Scientist: The target is a bacterial D,D-heptose 1,7-bisphosphate phosphatase: MQKKAIFLDSDGVLNKAIMVNNKPAAPTTLSELVIPQEVKPSLEKLKSAGYLLICVTNKPDIERGLMTQAAVDAIYKKMRCDLPLDDVFICYSENSDCYKPKPGLILDAAKKYDIVLATSYMIGDRWRDIEAGQNAGCSTVWIDYGYAEKKPALPADYTAHSLIEATQWILEDSNRTYV

The starting minibinder is: VVYVVSSETYRRIRKAAARLLLEEGREPLAYLAQYFSPAESEDGGERFRLPEFEDEAFRELQERLLAED

Predicted structure:
């Protein structure tokens, strides 16, 4: 009836980011896509715990001339083939209400699947991800890869150093009685 | 007034306030940052300090959730 979800960023969470001057960038072609081997098992644990798994990602790369729609489609087709994701929500425009740190992608998913956000989590590796989760009223998990970027306005509820660690914390945190 | 609350209650109040702010068409983080501090409790994050909200509707939310703690 009521659903709960794990919202996940793509680059740096589900797939490896491309690192440029200690800042993450997206793969721009399918051949650049690397899904680390620990991702699928981590997602399977969260799925087995009853969570919908929903990717929420900013992709301004097409507007910036860095990437084609065909490349985005190929990447996320592969992601959905290899990983047990229930859906992928993509925001293409920096000026849209869907663009993180605005919560639009999370709110759209919650409406589509009737998700209770207070029992849901956002996992991200960047400040925009953490603020999007906070703006949506989710719990937040930051995967700290030491990027040279600003910090979110409020700290994440947990700081991890891998998706494995983030997954373990979520499973432990959710086992406490809600209410 | 400043309350001392569990991590769970601190997070429940933050998330409920975010939802109320969204329903009012307001940006949650500007408001939430005034009340939710990065300071850790002495017990490794088990207790948190939370100032009383100034807005009456949010204070009522806060008081209701504190009573459930």
């Amino acid at each position: 009836m009521q659903k709960k979800a794990i919202f996940l960023d793509s680059d740096g969470v589900l797939n490896k980011a491309i690192m440029v001057n200690n800042k993450p960038a997206a793969p721009t072609t399918l051949s650049e896509l690397v899904i680390p081997q620990e991702v699928k098992p981590s997602l399977e644990k969260l799925k087995s715990a009853g969570y919908l798994l929903i990717c929420v990602t900013n992709k301004p790369d097409i507007e910036r001339g860095l990437m084609t729609q065909a490349a985005v489609d190929a990447i996320y087709k592969k992601m959905r083939c290899d990983l047990p994701l229930d859906d992928v929500f993509i925001c293409y425009s920096e000026n849209s209400d869907c663009y993180k740190p605005k919560p639009g992608l999370i709110l759209d998913a919650a409406k589509k699947y009737d998700i209770v956000l207070a029992t849901s989590y956002m996992i991200g590796d960047r400040w925009r991800d953490i603020e999007a989760g906070q703006n949506a009223g989710c719990s937040t998990v930051w995967i700290d890869y030491g990027y040279a970027e600003k910090k979110p306005a409020l700290p994440a509820d947990y700081t991890a150093h891998s998706l494995i660690e983030a997954t373990q914390w979520i499973l432990e945190d959710s086992n406490r009685t809600y209410v | 007034v400043v309350y001392v609350v569990s991590s769970e209650t601190y997070r429940r109040i933050r998330k409920a306030a975010a939802r109320l702010l969204l329903e009012e068409g307001r940006e949650p983080l500007a408001y939430l940052a005034q009340y939710f501090s990065p300071a850790e409790s002495e017990d490794g994050g088990e207790r948190f300090r939370l100032p009383e909200f100034e807005d009456e509707a949010f204070r009522e939310l806060q008081e209701r959730l504190l009573a459930e703690d």

Colleague: Every structure and binding outcome here comes from prediction, with nothing measured.

Scientist: What happens with Glu8Thr, Arg11Ile, Ala18Val and Phe36Ala in the binder?

Colleague: Predicted affinity falls sharply against the parent, our best design so far, and no reliable complex emerges. Arg11, in the binder's first helix, hydrogen-bonds to target Ser139 and forms salt bridges with Asp157 and Asp173, which isoleucine cannot do. Alanine also removes the strand residue Phe36's ring from target Leu154. Either loss could matter.

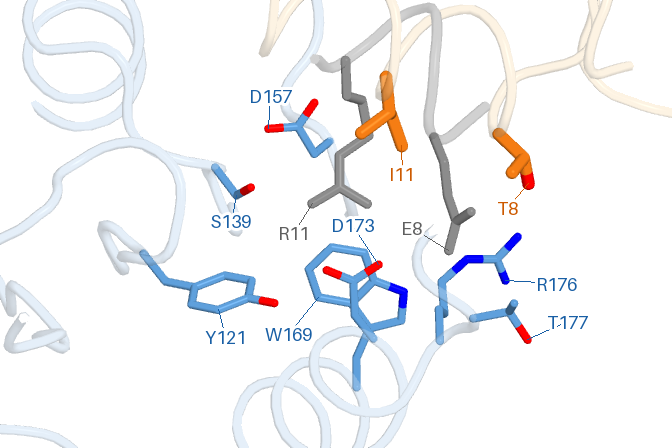
Arg11Ile and Glu8Thr near target Ser139, Asp157, Asp173 and Arg176, with old side chains gray, new ones orange and target residues blue. The close-ups each come from a single predicted structure, whose polar contacts are dashed; the discussion ignores those that don't recur across predictions.

Scientist: How about Arg14Tyr, Lys15His, Leu22Gln and Leu29Ile?

Colleague: This design is far less likely to bind, by the model, which cannot place it confidently. In the parent's first helix, Arg14 pairs with target Asp157 and hydrogen-bonds to the Cys138 backbone, while Lys15 hydrogen-bonds to Ser139 and the Ala118 backbone. Tyrosine and histidine probably cannot reproduce that charge and reach.

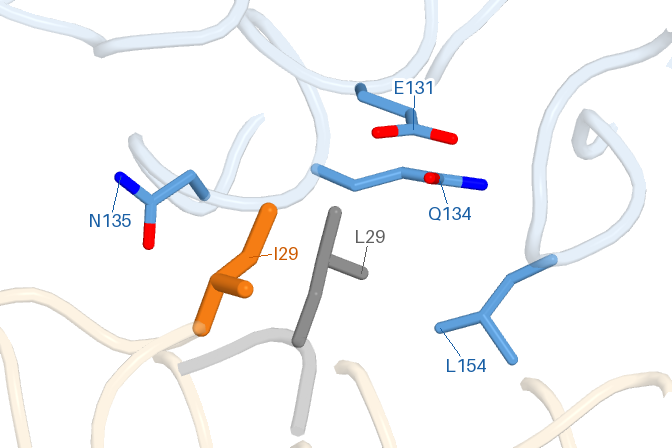
Leu29Ile beside target Glu131, Gln134, Asn135 and Leu154.

Scientist: And Arg12Leu, Lys15Val, Leu22Thr and Ala33Tyr?

Colleague: They are predicted to weaken binding greatly, leaving the pose uncertain. Valine has no side-chain donor for Lys15's hydrogen bonds, and threonine offers less nonpolar surface where binder Leu22 rests against target Leu107 and Ala136.

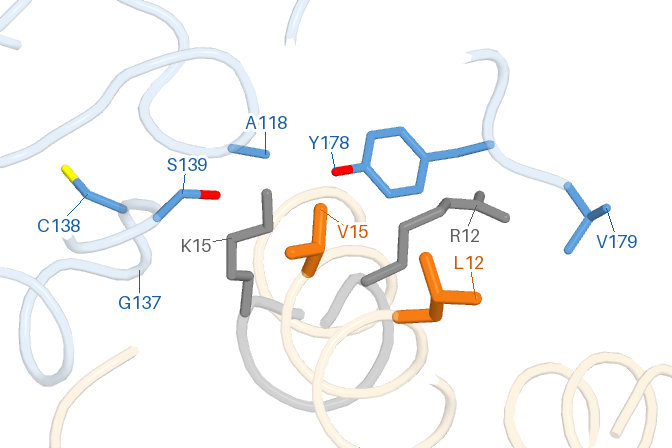
Lys15Val and Arg12Leu near target Ala118, Gly137, Cys138 and Ser139.

Scientist: What about Glu8Phe, Lys15Arg, Ala18Ser and Leu32Phe?

Colleague: The calculation strongly disfavors them and finds no convincing arrangement. Binder Glu8, Ala18 and Leu32 only graze the target, whereas Lys15 lies against its Gly137 and Cys138. Arginine keeps the charge, but its broader tip may fit poorly there.

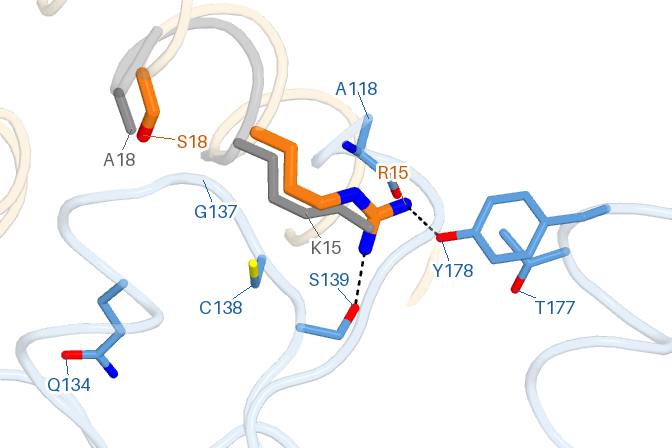
Lys15Arg and Ala18Ser near target Ala118, Gln134, Gly137, Cys138 and Ser139.

Scientist: Suppose we use Lys15Ser, Leu22Ile and Leu29Phe?

Colleague: That is expected to reduce affinity severely, and the docking is unresolved. Serine is probably too short to reach Lys15's partners. Leu29, in the binder's second helix, nestles among target Glu131, Gln134 and Leu154, where a ring might be crowded.

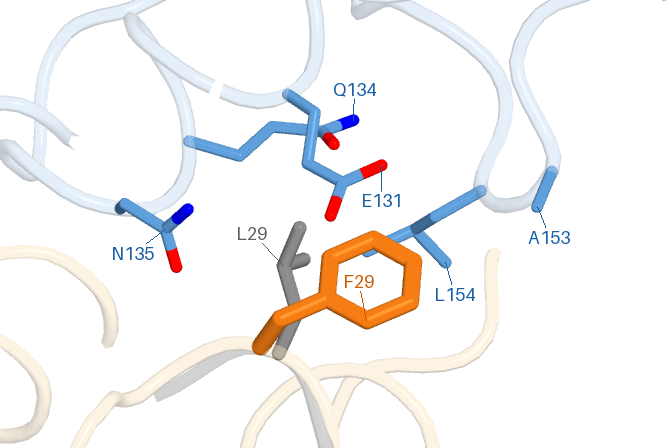
Leu29Phe among target Glu131, Gln134, Asn135, Ala153 and Leu154.

Scientist: What do Arg14Glu, Lys15Arg and Arg19Asn do?

Colleague: Predicted affinity drops steeply, with no dependable pose. Binder Arg19 has no lasting target contact to lose. Glutamate at 14, however, puts a negative charge where arginine pairs with target Asp157, plausibly turning attraction into repulsion.

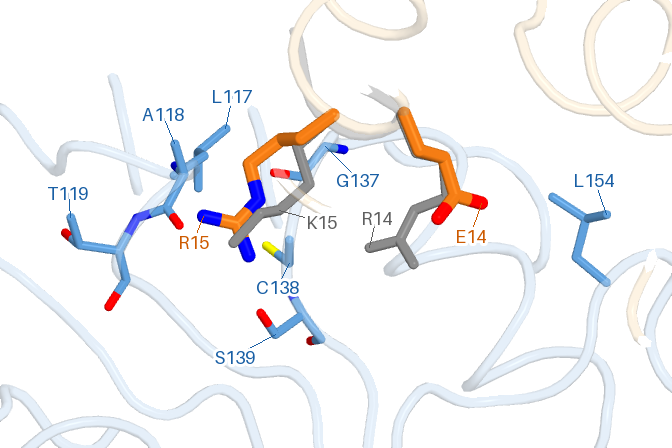
Lys15Arg and Arg14Glu, overlaid on the parent's pose, near target Ala118, Gly137, Cys138 and Ser139.

Scientist: How do Glu23Ala, Pro51Lys and Glu60Arg fare?

Colleague: They are expected to enhance affinity, and this design becomes the parent. The positions lie in the binder's first helix, third strand and third helix, and none steadily touches the target before or after. Contacts therefore don't explain the gain, though the more positive overall charge or an effect on the fold might.

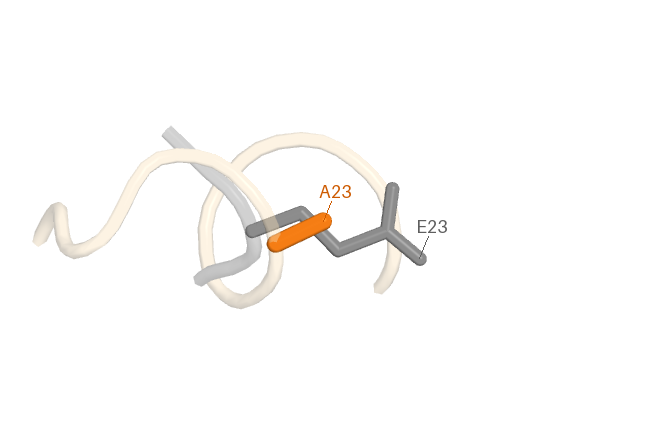
Glu23Ala, with no target residue near enough to draw.

Scientist: What follows from Lys15Tyr, Pro28Gly, Leu29Asn and Phe36Leu?

Colleague: Binding is predicted to weaken greatly. Tyr15 lies against target Leu117, Ala118 and Gly137 but lacks lysine's hydrogen bonds. Gly28 only brushes target Asn135, which proline packs against, and Leu36 loosens the contact with Leu154. Asn29 hydrogen-bonds to target Gln134 but gives up Ala153 and Leu154. That bond and a new salt bridge from binder Glu27 to target Lys102 apparently cannot compensate.

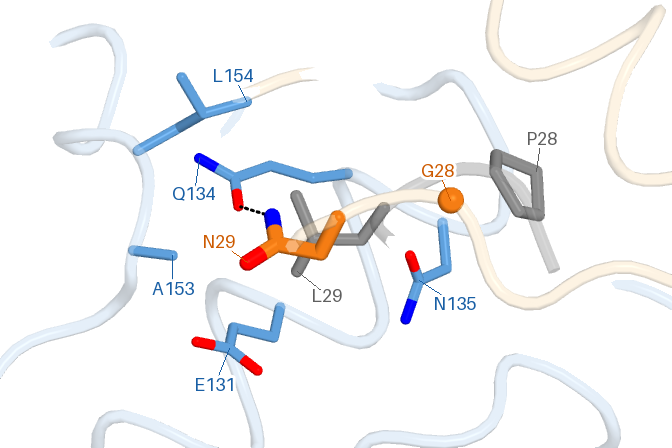
Leu29Asn and Pro28Gly beside target Glu131, Gln134, Asn135 and Leu154.

Scientist: And Tyr10Trp, Arg11Asn, Arg14Val and Lys15Ser?

Colleague: Binding becomes much less likely, by the model, and no clear complex forms. Short, neutral residues replace the long, positive side chains that reach from the binder's first helix to target Ser139, Asp157 and Asp173, probably dismantling that polar network.

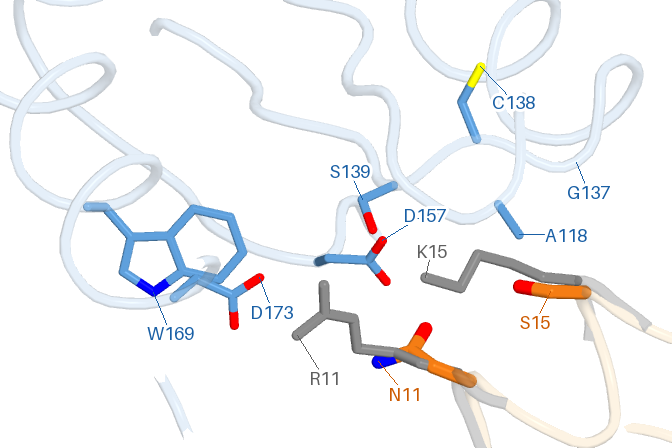
Arg11Asn and Lys15Ser, overlaid on the parent's pose, near target Ala118, Ser139, Asp157 and Asp173.

Scientist: What comes of Glu8Arg, Tyr10Ile and Leu22Lys?

Colleague: They are heavily disfavored by the calculation, which settles on no trustworthy pose. In this parent, Glu8 forms a salt bridge with target Arg176, so arginine would bring like charges together. Lys22 would put a charge against the target's nonpolar Leu107 and Ala136. Both could contribute.

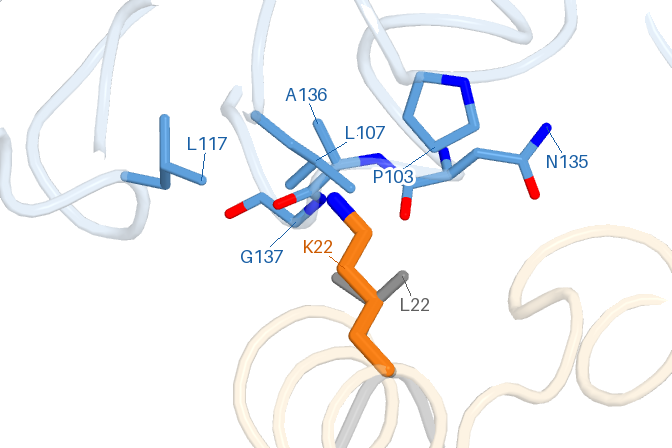
Leu22Lys, overlaid on the parent's pose, near target Pro103, Leu107 and Ala136.

Scientist: How about Arg11His, Glu27Leu, Pro28Asn and Phe48Trp?

Colleague: Predicted affinity falls, though less drastically. His11 hydrogen-bonds to target Asp157, but arginine's salt bridges and bond to Ser139 disappear. In the binder's loop, Leu27 gains packing against target Pro103 and Asn135, while Trp48 keeps phenylalanine's contact with Pro155. Asn28 loses hold of target Asn135, as does the backbone hydrogen bond from binder Leu29. The added packing seems insufficient to cover these losses.

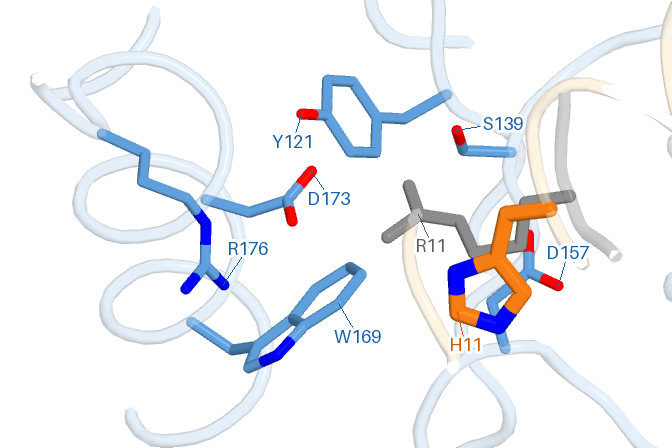
Arg11His near target Ser139, Asp157, Trp169 and Asp173.

Scientist: What happens with Glu8Pro, Arg11Trp, Lys15Arg and Phe48Met?

Colleague: They are expected to reduce affinity substantially, and the binder's placement is uncertain. Proline and tryptophan cannot make the salt bridges from binder Glu8 to target Arg176, or from Arg11 to the target's aspartates. Proline may also distort the helix.

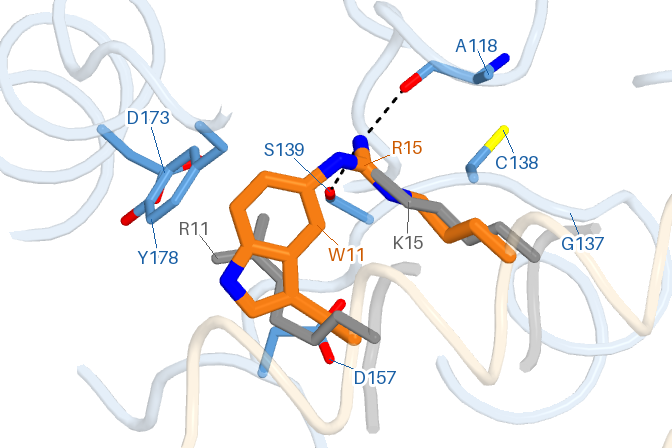
Lys15Arg and Arg11Trp near target Ala118, Ser139, Asp157 and Asp173.

Scientist: And Leu29Val, Phe36Met, Ala39Val and Gln62Leu?

Colleague: These are predicted to strengthen binding, and all carry forward into the new parent. Val29 keeps its packing on target Glu131 and Gln134 and its backbone hydrogen bond to Asn135, while trading contact with Ala153 and Leu154 for packing on Asn135. Met36 only skims target Leu154, but binder Ala33 now rests against it. Binder Arg14 gains target Gln134, as Arg11 leaves Trp169. Val39 and Leu62 make no steady target contact. The second helix may seat better, but no single replacement can be credited.

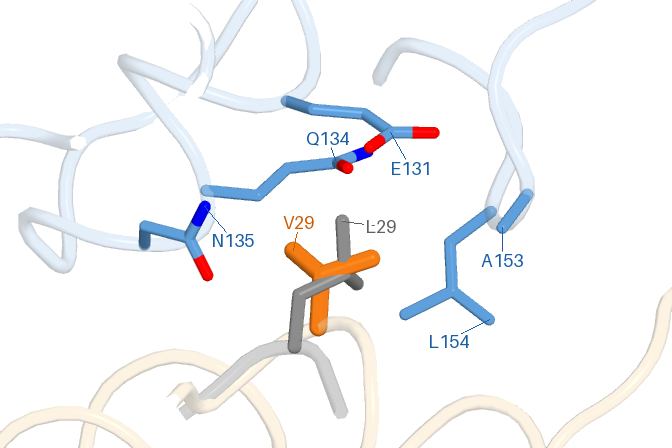
Leu29Val beside target Glu131, Gln134, Asn135, Ala153 and Leu154.

Scientist: What about Arg11Phe, Leu22Met and Pro38Lys?

Colleague: The calculation disfavors them by a wide margin. Phe11 still touches target Asp157, but without the salt bridges or the hydrogen bond to Ser139. Met22 contacts target Pro103 instead of Leu107 and Ala136, while Lys38, in the second strand, retains proline's contact with Pro155. Mere contact seems a poor substitute for charge pairing at 11.

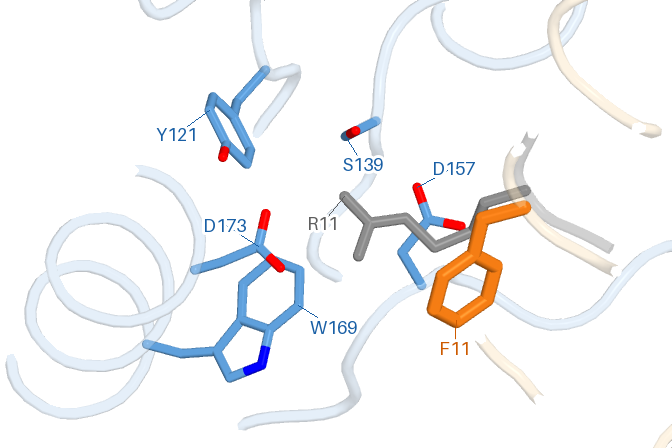
Arg11Phe near target Ser139, Asp157 and Asp173.

Scientist: How do Arg11Met, Lys15Arg and Leu22Arg compare?

Colleague: Predicted affinity falls a long way. Met11 packs against target Asp157, Trp169 and Tyr178 but loses arginine's polar bonds. Arg15 keeps the hydrogen bond to target Ser139 and misses the Ala118 backbone. Arg22 hydrogen-bonds to the target's Ala136 backbone but leaves Leu107. A new bond from binder Tyr10 to the target's Pro155 backbone does not rescue the design.

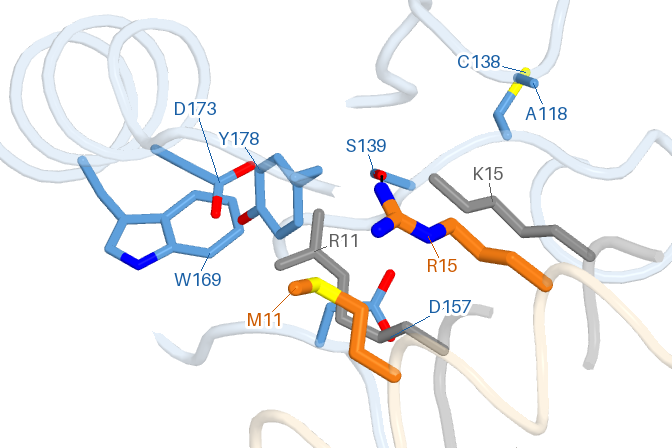
Lys15Arg and Arg11Met near target Ala118, Ser139, Asp157, Trp169 and Tyr178.

Scientist: Suppose we make Tyr10Asp, Leu32Glu and Phe48Leu?

Colleague: That design is much less likely to bind, by the model, and has no well-defined pose. Binder Tyr10 and Leu32 touch the target only lightly, but acids there would sit near its Asp157 and nonpolar Leu154, respectively. Leu48 removes the ring that meets target Pro155. The binder's own fold might suffer too.

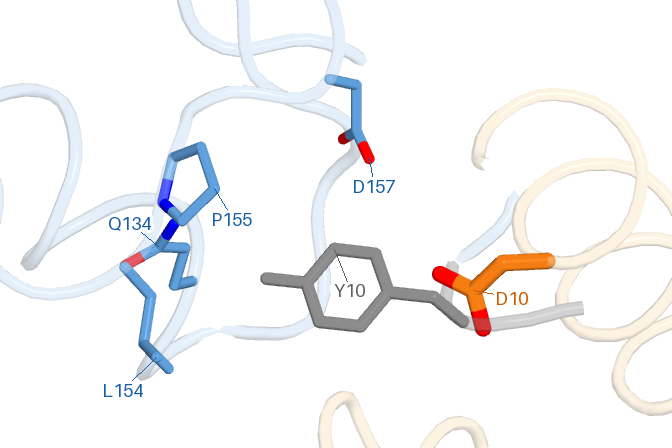
Tyr10Asp near target Gln134, Leu154, Pro155 and Asp157.

Scientist: And Arg14Leu, Arg19Ile and Val29Arg?

Colleague: They are predicted to weaken binding severely, with no credible complex. Leucine cannot reproduce Arg14's salt bridge to target Asp157 or its hydrogen bond to the Cys138 backbone. Arginine may also be too bulky where binder Val29 meets target Gln134 and Asn135.

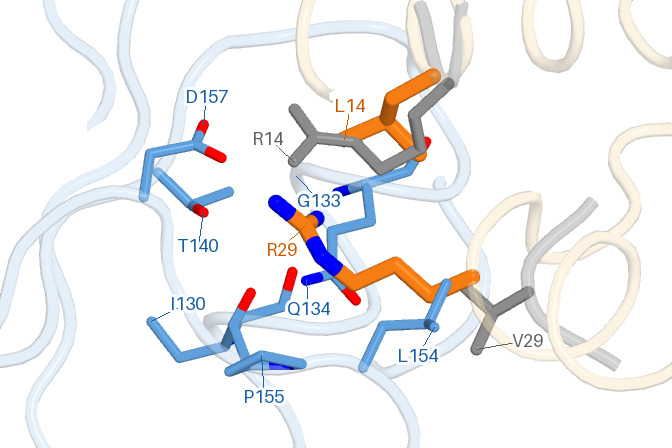
Val29Arg and Arg14Leu, overlaid on the parent's pose, near target Gln134, Leu154, Pro155 and Asp157.

Scientist: Which design comes out best overall?

Colleague: The one combining Glu23Ala, Pro51Lys and Glu60Arg with Leu29Val, Phe36Met, Ala39Val and Gln62Leu. Its interface is confidently modelled, and its predicted affinity is far above the starting design's. Its sequence is: VVYVVSSETYRRIRKAAARLLLAEGREPVAYLAQYMSPVESEDGGERFRLKEFEDEAFRRLLERLLAED

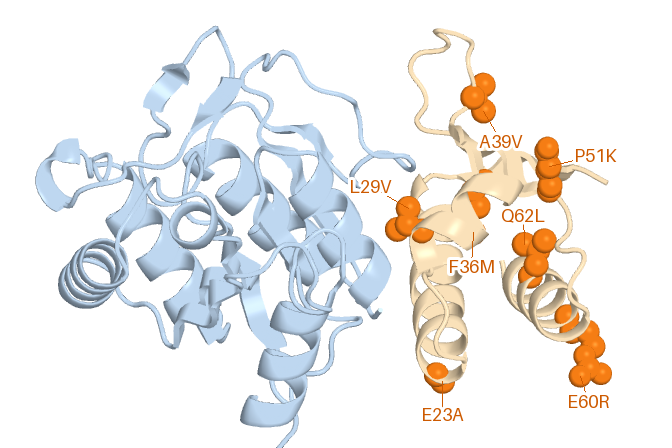
The whole final complex, with the target pale blue, the binder pale orange and side chains that differ from the start as orange spheres.

Scientist: So what does this target want from a binder?

Colleague: The predictions favor long, positive side chains on the first helix: Arg11 for target Ser139, Asp157 and Asp173, Arg14 for Asp157 and the Cys138 backbone, and Lys15 for Ser139 and the Ala118 backbone. Alongside these, they favor nonpolar packing, with binder Leu22 on target Leu107 and Ala136, Pro28 and a compact Val29 around Asn135, Ala33 on Leu154, and Pro38 and Phe48 on Pro155.

They disfavor designs that remove or reverse those positive charges, put a polar or charged residue at binder position 22, place large side chains at 29, or add acids at 10 and 32. Every design that replaces Lys15 or Leu22 fares worse, even with similar side chains. Because replacements always come in groups, these individual preferences remain inferences. Both predicted gains keep Arg11, Arg14, Lys15 and Leu22, and vary mostly positions outside the main contacts.